Designing a minibinder against an HPt domain-containing protein

The target was an HPt domain-containing protein from Anaerofustis stercorihominis.

Target sequence: MNGVLNELNENGVDIKSVIERFAGNEGLCTKFILKFVDDKSFNEAKEALNEKDFEKVLVGVHTLKGVSANLGMTDLYKECDNVVIKIRANDHEIEKDMQKIEDEYDRIVNIIKKYK

Starting binder: EEEEEEEEENFYVKYYGDAYNFYAELVREIVKELVKKNGLKNVRFYFKKTDDGSLLIYFVRNGEIKLFDNSEELIEFLMKQ

A model of the two together, with the target as the first chain:
Amino acid sequence: MNGVLNELNENGVDIKSVIERFAGNEGLCTKFILKFVDDKSFNEAKEALNEKDFEKVLVGVHTLKGVSANLGMTDLYKECDNVVIKIRANDHEIEKDMQKIEDEYDRIVNIIKKYK
Amino acid sequence: EEEEEEEEENFYVKYYGDAYNFYAELVREIVKELVKKNGLKNVRFYFKKTDDGSLLIYFVRNGEIKLFDNSEELIEFLMKQ
């Protein structure tokens, strides 16, 4: 297991499941882990929140939820899911929930950036 | 209307609408590796982005169509093959 995958695995990312989903291809797993920092969905969700466009917040957070599931980012997935549930219930009091997403997103991205 | 297609040895994927993004690319590559590992032939995937940011996936093989409401169900299905 290479350095970025090992550090993420030690920090709450289910890397073994990700490698298994990639049929054992650690190279492709590493490629997409490194590309995660370029995904725009969370930034688009934050911009949408500033505009109070909750449909667009849902699109960005729901996309990030799907990415998180496939990259083994279990805590990020859970925080994204919380926001998806709230928006679907017309509960727009999500500022603290969005901050929880950002905290976990930044934690993961800061680990990945060490290896770029 | 922009469509992106990938065709190689018995593997075909097509994106409808604006479905092509990082999420869809990630799912396609996972699926491609699982199809290769399982030796599946003549498989086609059709990806559609939903209005709320999910992926709807049609899997077609041997004239049968299977619909997956999310990537996780599709990937679990392929991992069991």
């Amino acid at each position: 297991m290479n350095g970025v995958l090992n550090e993420l695995n030690e920090n709450g990312v289910d890397i073994k499941s990700v490698i298994e989903r990639f049929a054992g291809n650690e190279g492709l797993c590493t490629k997409f882990i490194l590309k995660f920092v370029d995904d725009k969905s969370f930034n688009e969700a934050k911009e949408a929140l500033n505009e109070k466009d909750f449909e667009k917040v849902l699109v960005g957070v729901h996309t990030l939820k799907g990415v998180s599931a496939n990259l083994g980012m279990t805590d990020l997935y859970k925080e994204c899911d919380n926001v998806v549930i709230k928006i679907r219930a017309n509960d727009h009091e999500i500022e603290k929930d969005m901050q929880k997403i950002e905290d976990e997103y930044d934690r993961i991205v800061n680990i990945i950036k060490k290896y770029k | 209307e922009e469509e992106e297609e990938e065709e190689e040895e018995n593997f075909y994927v097509k994106y409808y609408g604006d479905a092509y993004n990082f999420y869809a690319e990630l799912v396609r590559e996972i699926v491609k590796e699982l199809v290769k590992k399982n030796g599946l032939k003549n498989v086609r995937f059709y990806f559609k982005k939903t209005d709320d940011g999910s992926l709807l996936i049609y899997f077609v093989r041997n004239g049968e169509i299977k619909l997956f409401d999310n990537s996780e169900e599709l990937i679990e299905f392929l991992m069991k093959q």

Every structure and binding outcome here was predicted from a computed model of the interface, not measured.

The first mutant combined F22V and I75N, and came out far behind the starting design, the initial reference, in the prediction. In the binder's first helix, Phe22 had nestled among the target's Phe32, Lys35, Phe36, Asp39, Val67 and Leu71. Valine reached only Asp39, probably leaving this largely nonpolar patch unfilled. In the second helix, Asn75 only grazed target Arg21, where isoleucine had rested.

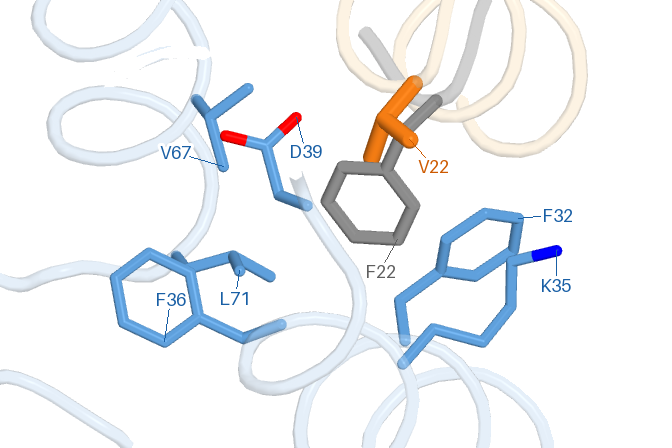
F22V, with the old side chain gray, the new one orange, and target residues including Phe32, Phe36 and Val67 blue. These views use one predicted model apiece and draw its polar contacts as dashes; the text goes by what most predictions agree on, which may be fewer bonds.

L26N with L34A had a strongly negative predicted effect. The binder's first-helix Leu26 had touched the target's Phe22, Phe32, Val67, Asn70 and Leu71. Asparagine kept Phe32 and hydrogen-bonded to Asn70, apparently a poor trade for nonpolar packing. Ala34 gave up only faint contacts.

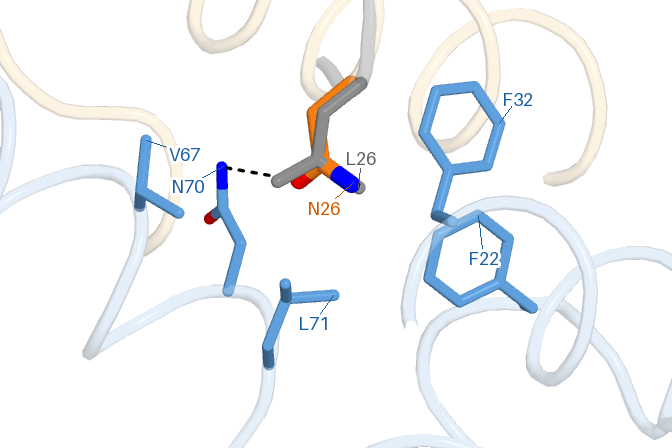
L26N beside target Phe22, Phe32 and Asn70.

The mutant carrying L26V, D52L, S71N and I75D was far inferior by the score. The shorter Val26 reached only the target's Phe32 and Asn70. Replacing the binder's loop residue Asp52 removed a salt bridge to target Arg88 and a backbone hydrogen bond to target His62. Binder Asp75 gained a hydrogen bond to target Asn70, while position 71 lost one.

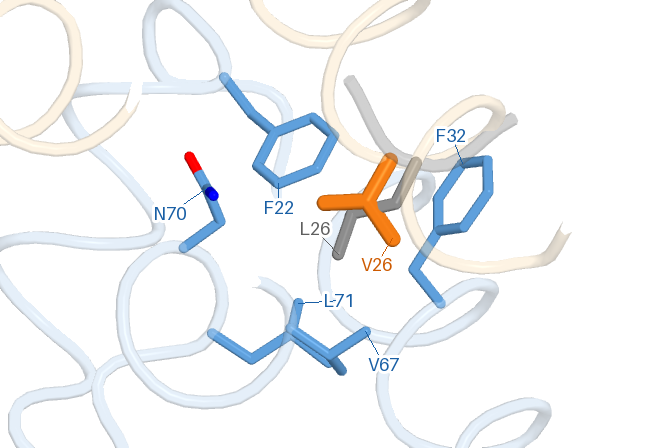
L26V with target Phe32, Val67 and Asn70.

Y23L and M79H together came out behind in the prediction. Leucine met the same target residues as the first-helix Tyr23, namely Thr63, Gly66 and Val67, though perhaps less fully than a broad ring. Binder His79 kept methionine's contact with target Glu20 but lost Arg21.

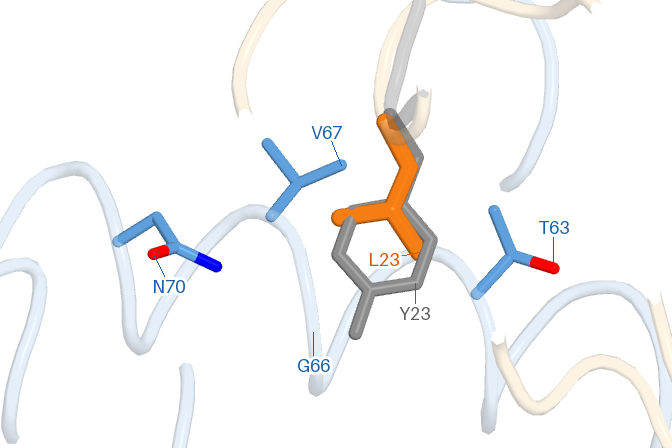
Y23L beside target Thr63, Gly66 and Val67.

Pairing K48N with K49F left the prediction about level, and the reference stayed. On a binder strand, Phe49 gained packing against target Val59 and Thr63, while position 48 remained off the interface. The added contact brought no evident benefit.

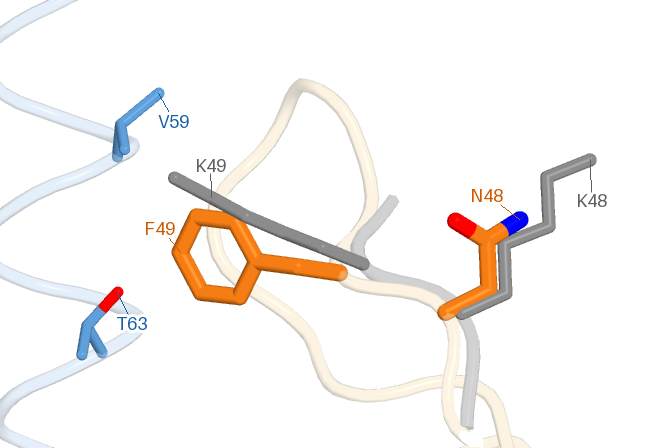
K49F and K48N with target Val59 and Thr63.

The predicted effect of F22Y with L34I was roughly neutral. Binder Tyr22 retained most of phenylalanine's neighbors and hydrogen-bonded to the backbone of target Phe32, while Ile34 stayed peripheral. This patch seemed to accept either aromatic ring.

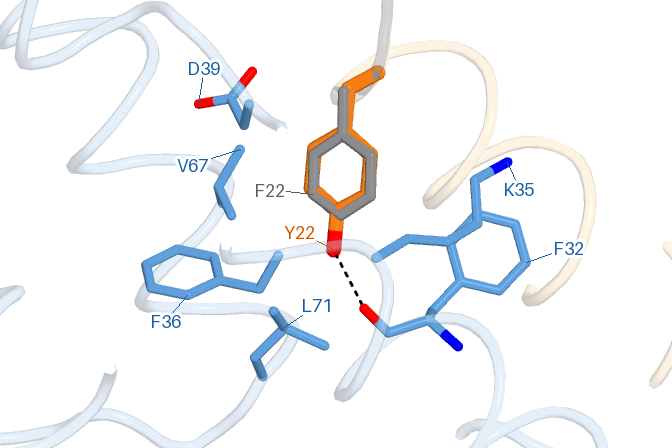
F22Y among target Phe32, Lys35, Phe36 and Asp39.

Next came E25D, E29A, K37Q and G53K, a mutant that was inferior by the score. The shorter Asp25 lost the binder's salt bridge to target Lys35. Lys53 found one with target Glu55, but glycine's backbone bond to target Thr63 disappeared, as did the contacts of neighboring Asp52. A side chain at 53 may have displaced the loop.

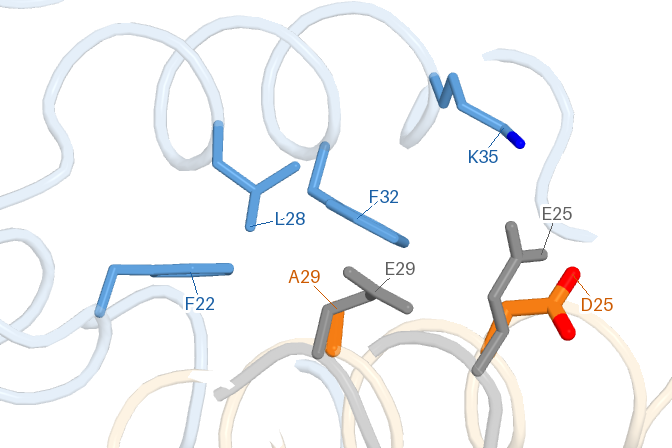
E29A and E25D near target Phe32 and Lys35.

With F22G, E29R, K49R and D52S, the binder fell far behind in the prediction. Glycine, having no side chain, vacated the patch around target Phe36. Binder Arg29 brought a positive charge near target Lys31, and Ser52 lost the bridge to target Arg88. Any of these could have contributed.

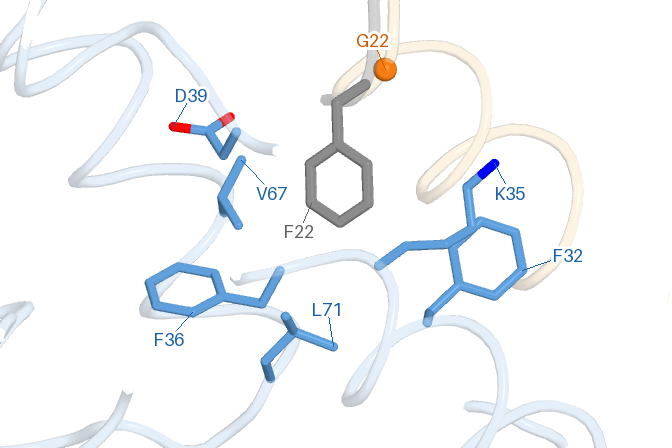
F22G facing target Phe32, Phe36 and Val67.

E33L plus S54H scored about even with the reference and was not kept. Binder Leu33 still lay against target Phe22 and Leu28 but could not hydrogen-bond to Asn25. Binder Asp52 also lost its contacts, suggesting that their loss alone did not explain the earlier setbacks.

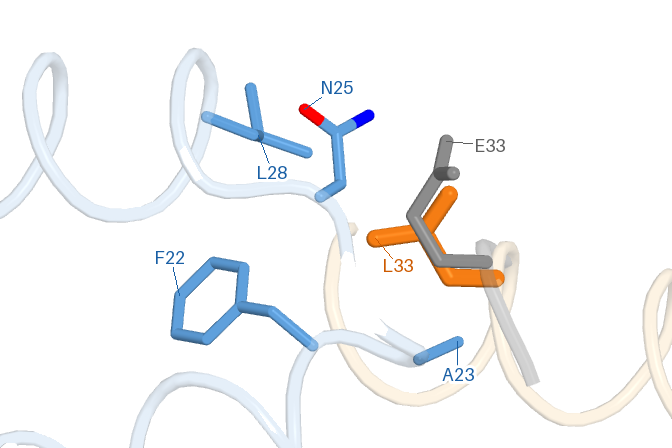
E33L beside target Phe22, Asn25 and Leu28.

For S54G with E76D, the predicted effect was positive, and this mutant became the reference. On the strand following the binder's Asp52 loop, Ser54 had only brushed target His62. Gly54 made a backbone hydrogen bond to it, and Asp52 added a bond to the same histidine. Glycine's flexibility may have let the backbone settle closer. Position 76 had no lasting contact before or after, but neither change was tested alone.

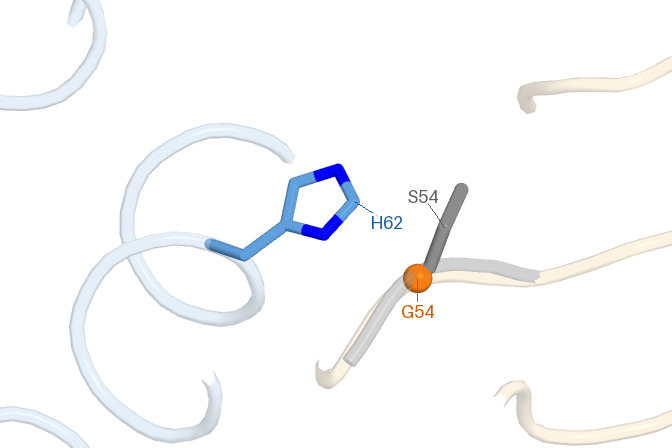
S54G next to target His62.

Adding E7K, Y20N, I30K and V31L put the binder ahead in the prediction, and all four were carried into the new reference. Only position 30, in the first helix, touched the target. Lysine preserved isoleucine's contacts with target Arg21, Phe22 and Asn70, and added hydrogen bonds to Asn70's side chain and backbone. Its long carbon stem and polar tip plausibly suited this mixed surface despite Arg21's like charge. Elsewhere, binder Glu72 gained a backbone hydrogen bond with Arg21.

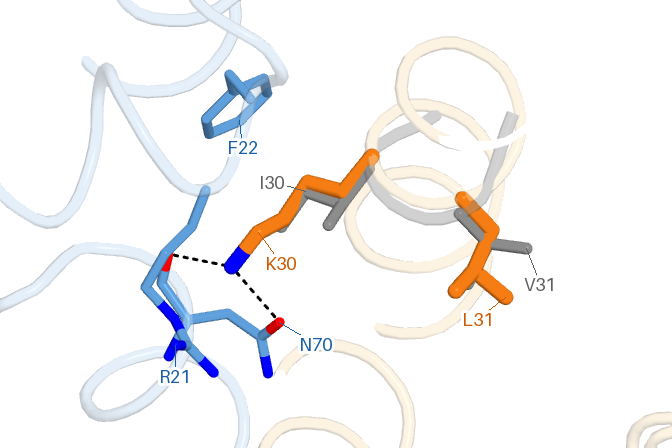
I30K and V31L with target Arg21, Phe22 and Asn70.

Against this reference, K30Y with E72R was far inferior by the score. Binder Tyr30 kept the bond to target Asn70's backbone but not to its side chain. In the second helix, Glu72 had formed a salt bridge with target Arg21 and touched Ala69 and Asn70. Arginine lost all of that and probably repelled Arg21.

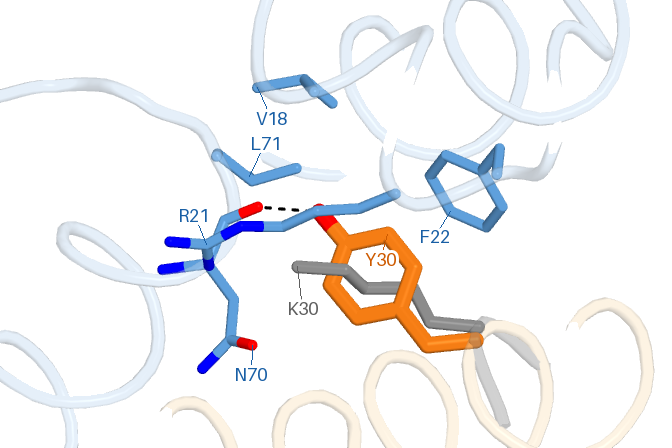
K30Y among target Arg21, Phe22 and Asn70.

The changes E25Q, L34F, E72N and D76N had a negative predicted effect. Three binder acids became neutral amides, removing Glu25's salt bridge to target Lys35 and those that Glu72 and, by now, Asp76 made to target Arg21. Lost charge pairing was a likely cause, though binder Phe34 also sat more loosely against target Ala23.

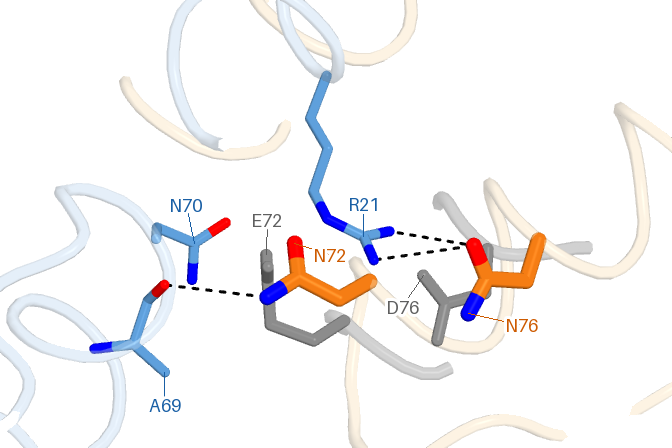
E72N and D76N near target Arg21, Ala69 and Asn70.

A mutant with F22M, L26F, E33L and E72L came out far behind in the prediction. Binder Met22 lost the target's Phe32, Phe36 and Val67, while Phe26 lost the target's Phe22 and Asn70. Leu72 still touched target Arg21 but could not pair with its charge. Hydrophobic character was apparently no substitute for shape and charge.

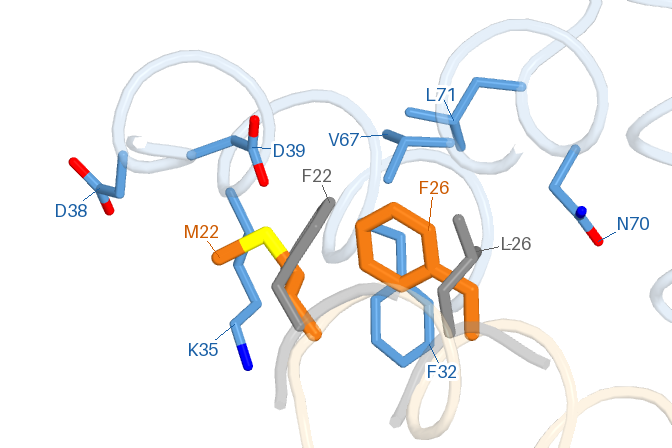
L26F and F22M with target Phe32, Lys35 and Val67.

By the score, the combination of F22Y, Y23F, D52E and I75M was inferior. These conservative changes kept their packing partners, although binder Glu52 lacked aspartate's extra hydrogen bond to target His62, and Glu72 lost its backbone bond with target Arg21. The contacts did not single out a cause.

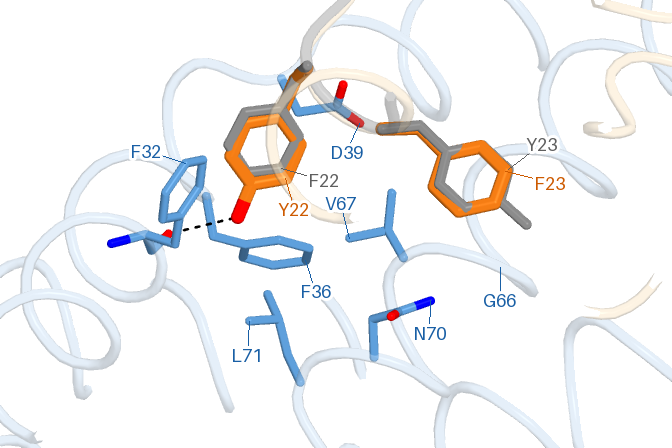
F22Y and Y23F with target Phe32, Phe36, Gly66 and Val67.

K30Y, D52F, E72D and I75V together had a strongly negative predicted effect. Binder Tyr30 hydrogen-bonded to target Arg21 and Asn70 but missed Asn70's backbone, and Phe52 gave up the bridge to target Arg88. The shorter Asp72 held its bridge to Arg21 but lost target Ala69 and Asn70. The binder's Gly54 hydrogen bond and Asp76 salt bridge also vanished, so the damage may have been widely spread.

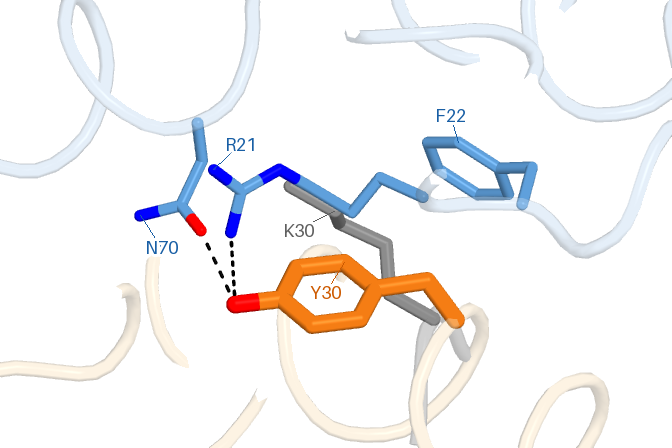
K30Y beside target Arg21, Phe22 and Asn70.

The best design overall carried E7K, Y20N, I30K, V31L, S54G and E76D. It came out ahead of the start in the prediction, with a confidently modeled interface.

Final binder: EEEEEEKEENFYVKYYGDANNFYAELVREKLKELVKKNGLKNVRFYFKKTDDGGLLIYFVRNGEIKLFDNSEELIDFLMKQ

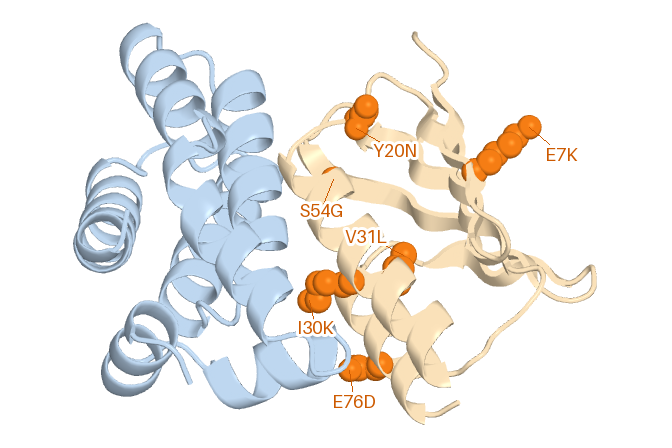
The final complex, with the target pale blue, the binder pale orange, and side chains that differ from the start as orange spheres.

For this target, the predictions favored a first helix with an aromatic ring at binder position 22 and leucine at 26, covering the nonpolar patch around target Phe32 and Val67, with tyrosine retained at 23. Around that core, they favored lysine at 30 to bond with target Asn70, and aspartate at 52 with glycines at 53 and 54 to meet target His62 and Thr63. Acids at binder positions 25, 72 and 76 complemented the target's Lys35 and Arg21, with glutamate preferred at 72.

The predictions disfavored mutants with a nonaromatic residue at binder position 22, a smaller, polar or bulkier one at 26, tyrosine at 30, or a neutral or positive residue at 72. Because every mutant combined changes, these preferences for individual positions remain inferences.